A minibinder against phosphoribosylglycinamide formyltransferase

The starting design is a small helical protein that lies against phosphoribosylglycinamide formyltransferase, an enzyme of purine synthesis.

Target sequence: MSKGRGTGDGGGCPPPPETRPARVAVLLSGRGSNFVALADGCARGEVPAEIVLVLSDRPDAPGLARARERGIPTRVIPRKGLGQQEQERQMVAAVRAAGTEWVCLAGYMRILGAEFVAAFPERILNIHPALLPAFPGREAQRQAFEYGVKVSGCTVHLVDAGCDTGPIVAQRAVPVLDDDTTETLAARILEQEHRAYAEALRLLLTRGWHVEGRRVVFG

Starting binder sequence: RMTFEEFVRRTYRNVKDLGMTREQLEDFIMYLFFQEEATPEDFDGYSEYLRELKRILDELLEEDRQ

In silico complex, binder last:
């Protein structure tokens, strides 16, 4: 489609959108159901993005096969043997070589270090299966269930150097039902994760926004 | 910490009536195991866990047909 025009750098009034899809790299360690949801949303034209690289720290991550089935290039850069600093330098190089504009974590199980985060400021997304700031870290669905909350959900957020601490882009709530188990709650949350991640990325790609302190402000 | 088989059987029992396809069920169980129960070392055996999951699900689905 025709090229847009404009000036701006991603703050409150981005340039008119180019018609080409934004270039996205996905990092994953396992099966990547959120990656599949993002990829399918992109393929249907619901998200104006193209996933141009799937990168894993593990050679046997099933998400790699899912990417290859979709014709998406894959890379494996293990942390074991390299250490964090060298692995992340190689990851940054690979992500940049793919022409990537956004990085989406989709079940990536390693904590990103400051060097990687600094390479893609305000351009790394993650999704967490709780309504942050509640229940950060591992076992979030179990933490929420055992605490007895009546409402839980998921959070898409920009990634900073902390664990689950970056500015929040979008959240989706789900009820916790009296007959739930941790597993039925987790399934209800996951259904919303698949919707929330694609929608959050779409909003960031199509609307003006900036970070104001800890807040992602649209408009 | 429960065993992988115990986790799979409990998770299956709790979600089997949610209408997931076999592929969705496999994806969900692996997602939840590696988020909730697995250690970082367990990622080295992901393919073995998936193979074991498929075996256990075959057993569970056969049991439910009876």
């Amino acid at each position: 489609m025709s090229k847009g025009r404009g000036t701006g750098d991603g703050g409150g009034c981005p340039p008119p959108p180019e018609t080409r899809p934004a270039r996205v790299a996905v990092l994953l360690s396992g099966r990547g159901s959120n990656f599949v949801a993002l990829a399918d949303g992109c393929a249907r034209g619901e998200v104006p993005a193209e996933i141009v690289l799937v990168l894993s720290d593990r050679p046997d991550a099933p998400g790699l096969a899912r990417a290859r089935e979709r014709g998406i290039p894959t890379r494996v850069i293990p942390r074991k043997g390299l250490g964090q600093q060298e692995q992340e330098r190689q990851m940054v190089a690979a992500v940049r070589a793919a022409g990537t504009e956004w990085v989406c974590l989709a079940g990536y199980m390693r904590i990103l270090g400051a060097e990687f985060v600094a390479a893609f400021p305000e351009r790394i997304l993650n999704i967490h299966p709780a309504l942050l700031p509640a229940f950060p870290g591992r076992e979030a669905q179990r933490q929420a269930f055992e605490y007895g909350v009546k409402v839980s959900g998921c959070t898409v957020h920009l990634v900073d150097a902390g664990c689950d601490t970056g500015p929040i882009v979008a959240q989706r709530a789900v009820p916790v039902l009296d007959d739930d188990t941790t597993e039925t709650l987790a399934a209800r949350i996951l259904e919303q994760e698949h919707r929330a991640y694609a929608e959050a990325l779409r909003l960031l790609l199509t609307r003006g926004w900036h970070v104001e302190g800890r807040r992602v402000v649209f408009g | 910490r429960m065993t992988f088989e115990e986790f799979v059987r409990r998770t299956y029992r709790n979600v089997k009536d949610l209408g997931m396809t076999r592929e969705q069920l496999e994806d969900f169980i692996m997602y939840l195991f590696f988020q909730e129960e697995a250690t970082p070392e367990d990622f080295d055996g992901y393919s073995e866990y998936l193979r074991e999951l498929k075996r256990i699900l075959d057993e569970l689905l056969e049991e439910d047909r009876q």

The binder's first helix rests against the target's E183. Its second helix runs across the site, reaching the target's R31 and R66 at one end and E139 and Q141 at the other, while its third meets the loops carrying R58, K80 and M109. All structures and effects described here are predictions from a structural model, unverified by experiment. Each variant is made from, and compared with, the working design, meaning the best one so far.

Might the V15T variant be expected to bind the target more poorly?

Prediction: Yes, poorer binding is expected, and V15 stays. In the first helix, valine and threonine both pack against the target's E183, so the contacts do not explain the decline. Threonine swaps a methyl group for a hydroxyl, which may be unwelcome in a spot that suits a nonpolar group.

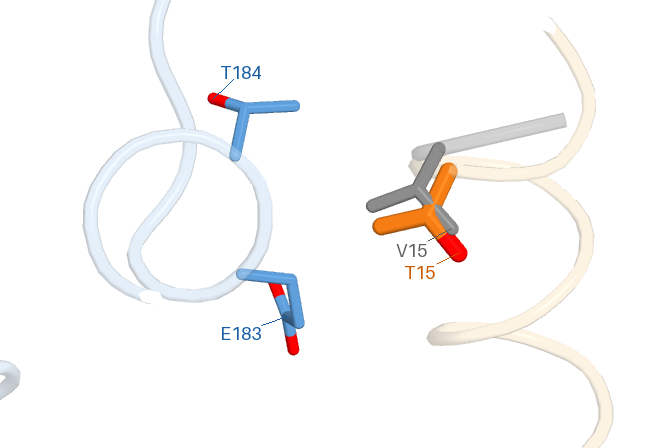
V15T beside target residues E183 and T184, with the old side chain in gray, the new one in orange and the target's residues in blue. Throughout, dashed lines are the polar contacts of just the one model drawn; a bond that most other predictions lack is treated as absent in the text.

Does N14D leave binding intact?

Prediction: No, it is expected to impair binding, so N14 is retained. This first-helix asparagine lies against the target's T181 and E183 and hydrogen bonds to E183. Aspartate bonds to T181 instead, but brings a negative charge close to E183. That repulsion probably outweighs the new contacts made by the binder's V15 and Q35.

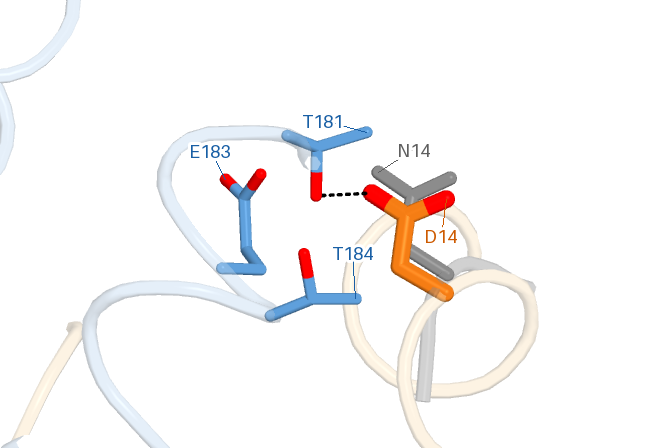
N14D with target residues T181, E183 and T184.

Should the A38D variant bind the target worse than the working design?

Prediction: No, it should bind about the same, and it is not adopted. A38, in the loop after the second helix, makes a backbone hydrogen bond with the target's R138, whereas aspartate holds no lasting contact. The binder's Y31 also loses the target's L190 and E193, while its E41 gains the target's R79. The gains and losses may roughly cancel.

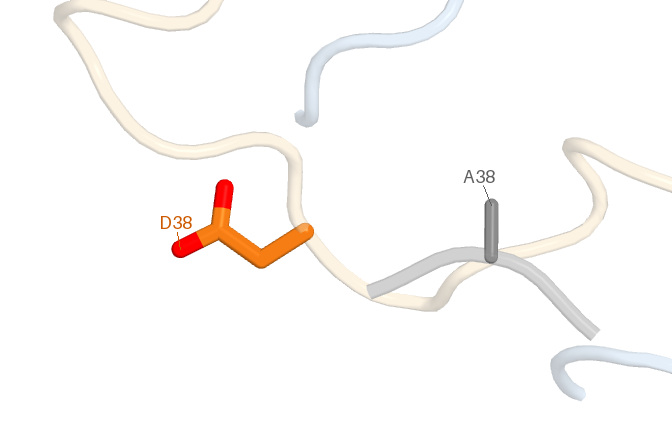
A38D, with the old binder laid onto the new pose and no target residue near enough to draw.

Does L50T help or hurt?

Prediction: It helps, with a large gain in predicted binding, and T50 enters the working design. In the third helix, leucine only grazes the target's R31, and threonine only grazes P62. Elsewhere, the binder's E23, D27 and Y31 gain packing against the target's R66, S33 and E193, respectively, while its N14 loses the bond to E183 and its D27 stops packing against R31. A smaller side chain may let the helices settle differently, but its own contacts cannot account for so large a gain.

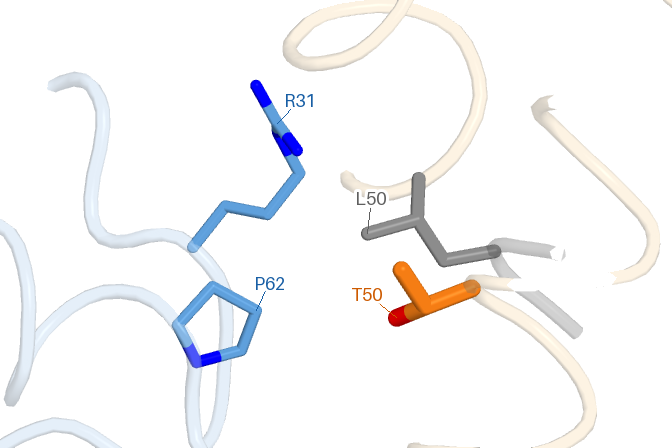
L50T with target residues R31 and P62.

Is it correct to say that the E37M variant outperforms the working design?

Prediction: Correct; it should bind better, and M37 is carried forward alongside T50. At the end of the second helix, both glutamate and methionine merely brush the target's R138. However, the binder's F34 now packs against the target's M109, and its N14 hydrogen bonds to T181. The benefit seems indirect, perhaps because an uncharged, helix-friendly residue steadies this part of the binder.

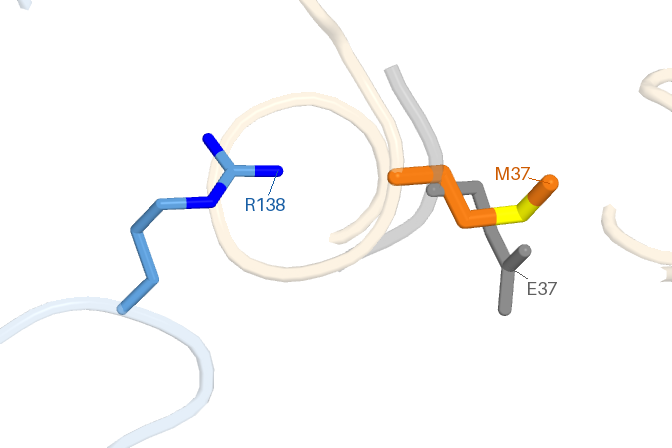
E37M with target residue R138.

Would dropping E36Q from the panel mean missing a better binder?

Prediction: No, it can go; predicted binding declines. In the working design, E36 of the second helix packs against the target's E139 and R142 and forms a salt bridge with R142. Glutamine, similar in shape but neutral, keeps only E139, and the neighboring Q35 loses its backbone bond to that residue. The negative charge appears to matter here.

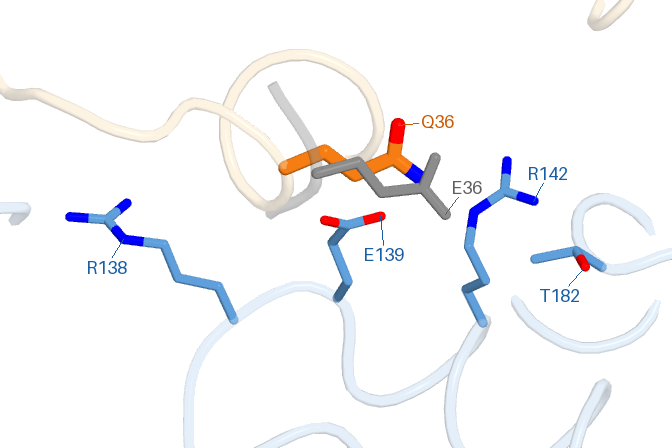
E36Q with target residues R138, E139 and R142.

Might the N14R variant be expected to bind the target more poorly?

Prediction: No; binding should be similar, and asparagine remains. Arginine keeps the packing against the target's T181 and E183, trading the hydrogen bond to T181 for a salt bridge with E183. Taken with N14D, this suggests that the position tolerates a neutral or positive side chain better than a negative one, although a new salt bridge need not bring a net gain.

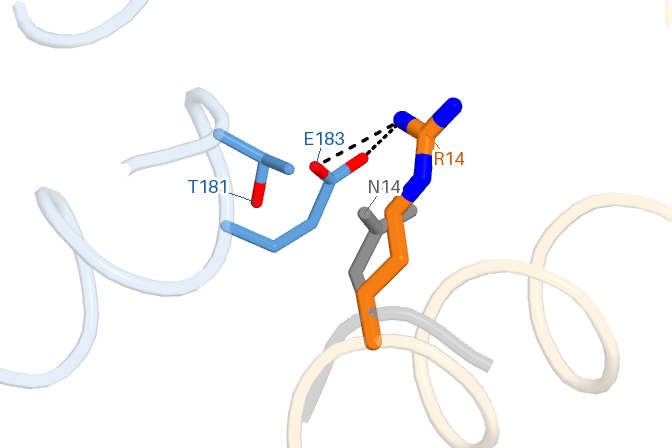
N14R with target residues T181 and E183.

Does T11H leave binding intact?

Prediction: No, it is expected to impair binding severely, and T11 stays. This small first-helix residue packs against the target's E183. With histidine, the model cannot place the binder reliably, so there are no new contacts to interpret. The ring may simply be too bulky for the space.

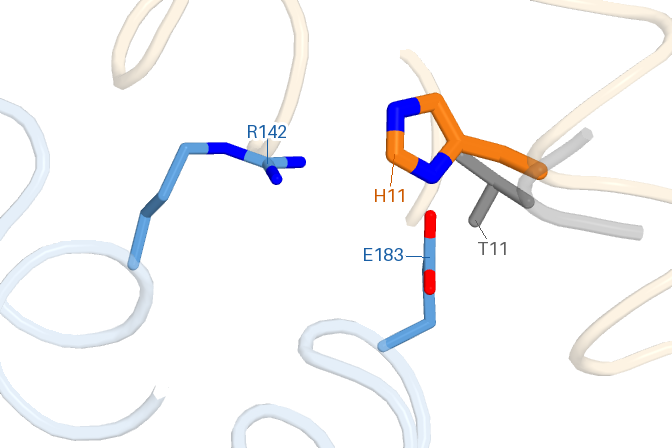
T11H with target residues R142 and E183.

Should the E36R variant bind the target worse than the working design?

Prediction: Yes, it should bind worse, so E36 is kept. Arginine still lies against the target's E139 and gains a backbone hydrogen bond with R138, but the salt bridge to R142 is gone, as are backbone bonds from the binder's Q35 and A38. Both replacements at this position remove the acid and lose R142, which points to that pairing as the useful feature.

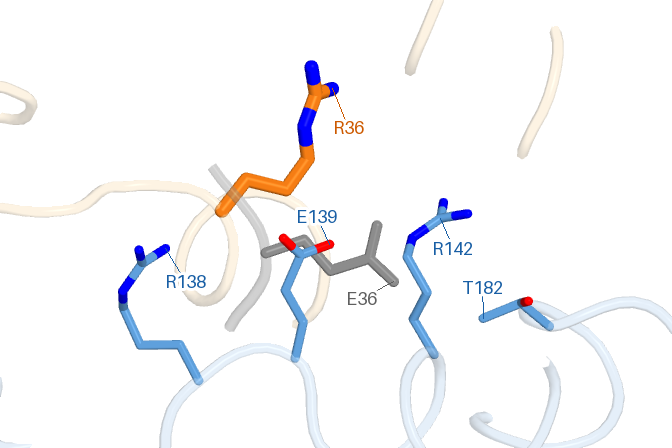
E36R with target residues R138, E139 and R142.

Does F28R help or hurt?

Prediction: It hurts, with a large drop in predicted binding, and is set aside. F28, in the middle of the second helix, lies against the target's E183, A186 and A187. The arginine variant has no dependable bound position. A flexible, charged side chain is probably a poor substitute for a flat ring on the two alanines, even with an acidic residue nearby.

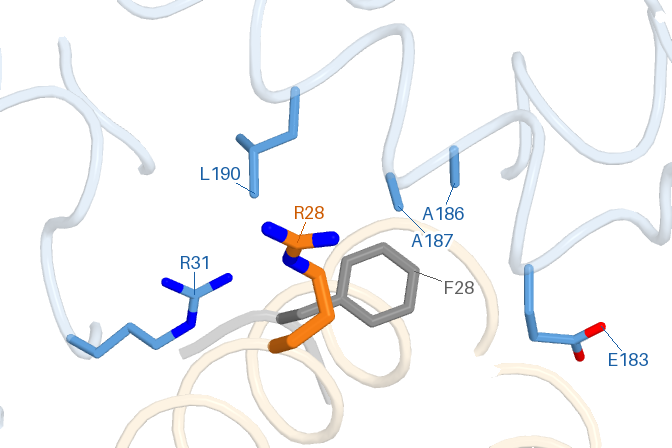
F28R with target residues R31, E183, A186, A187 and L190.

Is it correct to say that the F43E variant outperforms the working design?

Prediction: Incorrect; predicted binding is on par, and F43 remains. In the third helix, phenylalanine packs against the target's R58, M109 and R110 and makes a backbone hydrogen bond with R58. Glutamate keeps that bond and replaces the ring's packing with a contact to K80 and a salt bridge to R110. An acid is chemically at home among these basic residues, yet offers no evident advantage.

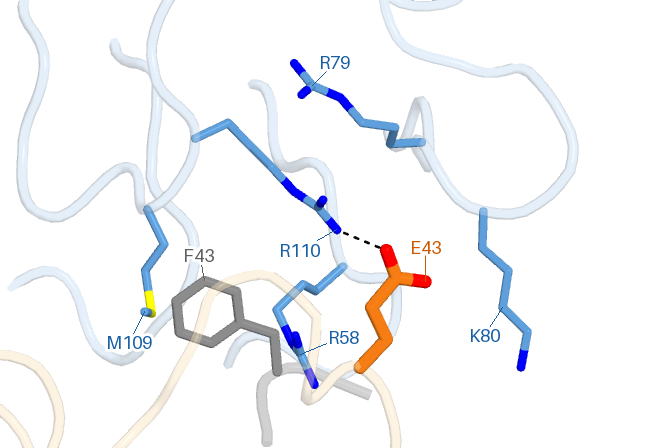
F43E with target residues R58, K80, M109 and R110.

Would dropping F43G from the panel mean missing a better binder?

Prediction: No, it should bind about the same, and the working design is unchanged. Glycine gives up the ring's packing against the target's R58, M109 and R110 and comes only faintly into contact with R58. Since removing the side chain makes so little difference, the ring probably contributes less than its contacts suggest.

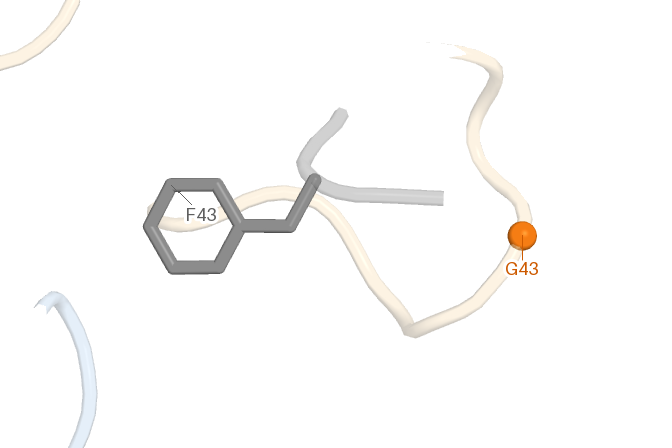
F43G, with the old binder laid onto the new pose and no target residue near enough to draw.

Might the L32I variant be expected to bind the target more poorly?

Prediction: Yes, poorer binding is expected, and L32 stays. This second-helix leucine packs against the target's E183, while isoleucine meets A186 instead. The two are equal in size and both nonpolar, so shape is the likely issue. Isoleucine branches closer to the backbone and may fill the space less well.

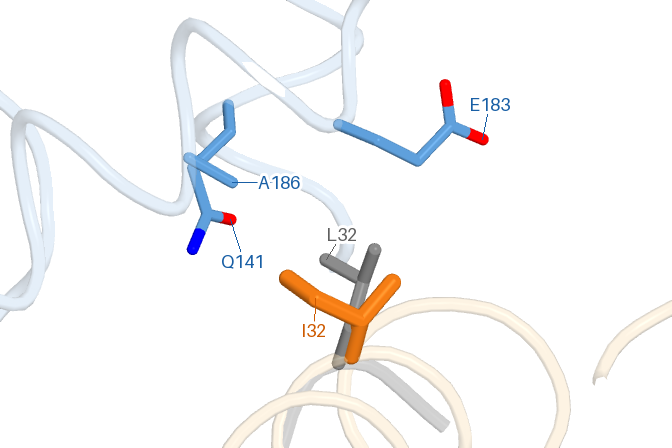
L32I with target residues Q141, E183 and A186.

Does L32G leave binding intact?

Prediction: No, it is expected to weaken binding greatly, and leucine is again retained. Glycine loses the packing against the target's E183 and finds no stable substitute, while the binder's neighboring Y31 loses its hydrogen bond to the target's Q141. Glycine probably leaves a gap and may loosen the helix. With L32I, this suggests that both bulk and shape count here.

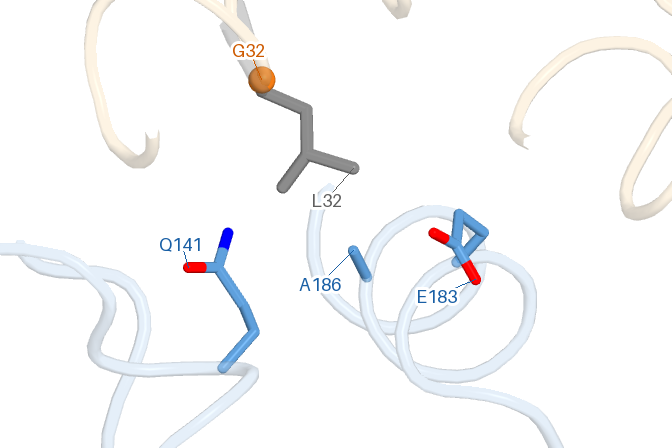
L32G with target residues Q141, E183 and A186.

Should the F43D variant bind the target worse than the working design?

Prediction: No, it should bind about the same, and it is not taken up. Aspartate trades the ring's contacts for packing against the target's K80 and a salt bridge with R110, while the binder's D44 loses its own bridge to K80. As glutamate and glycine also fare much like phenylalanine, the side chain here seems to matter little.

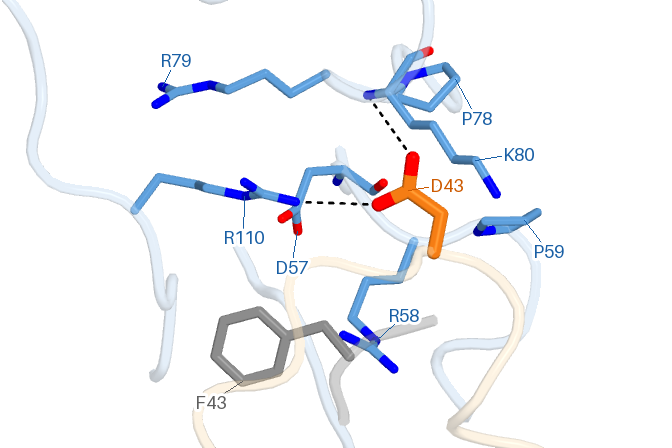
F43D, with the old binder laid onto the new pose, near target residues R58, K80 and R110.

The best design overall carries L50T and E37M. It is predicted to bind far better than the starting design, and its interface is modelled with confidence.

Final binder sequence: RMTFEEFVRRTYRNVKDLGMTREQLEDFIMYLFFQEMATPEDFDGYSEYTRELKRILDELLEEDRQ

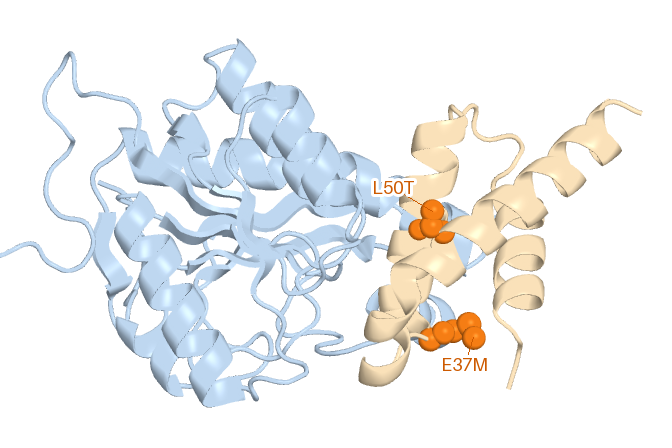
The final complex, with the target in pale blue, the binder in pale orange and the side chains that differ from the start as orange spheres.

Against this target, the predictions favor close packing around its E183, A186 and A187. On the binder, that means an aromatic ring at 28, leucine at 32, a small residue such as threonine at 11, and valine over threonine at 15. They also favor an acid at 36 to pair with the target's R142, and asparagine or arginine at 14. The binder's E23, E26 and D27 form salt bridges in the target's R31 and R66 patch, and its Y31 bonds to Q141 and E193, though no variant tests these directly.

At the edge of the interface, the predictions favor threonine at 50 and methionine at 37, apparently through indirect effects, while 43 accepts varied side chains and 38 tolerates aspartate. They argue against histidine at 11, a negative charge at 14, arginine at 28, isoleucine or glycine at 32, and loss of the acid at 36.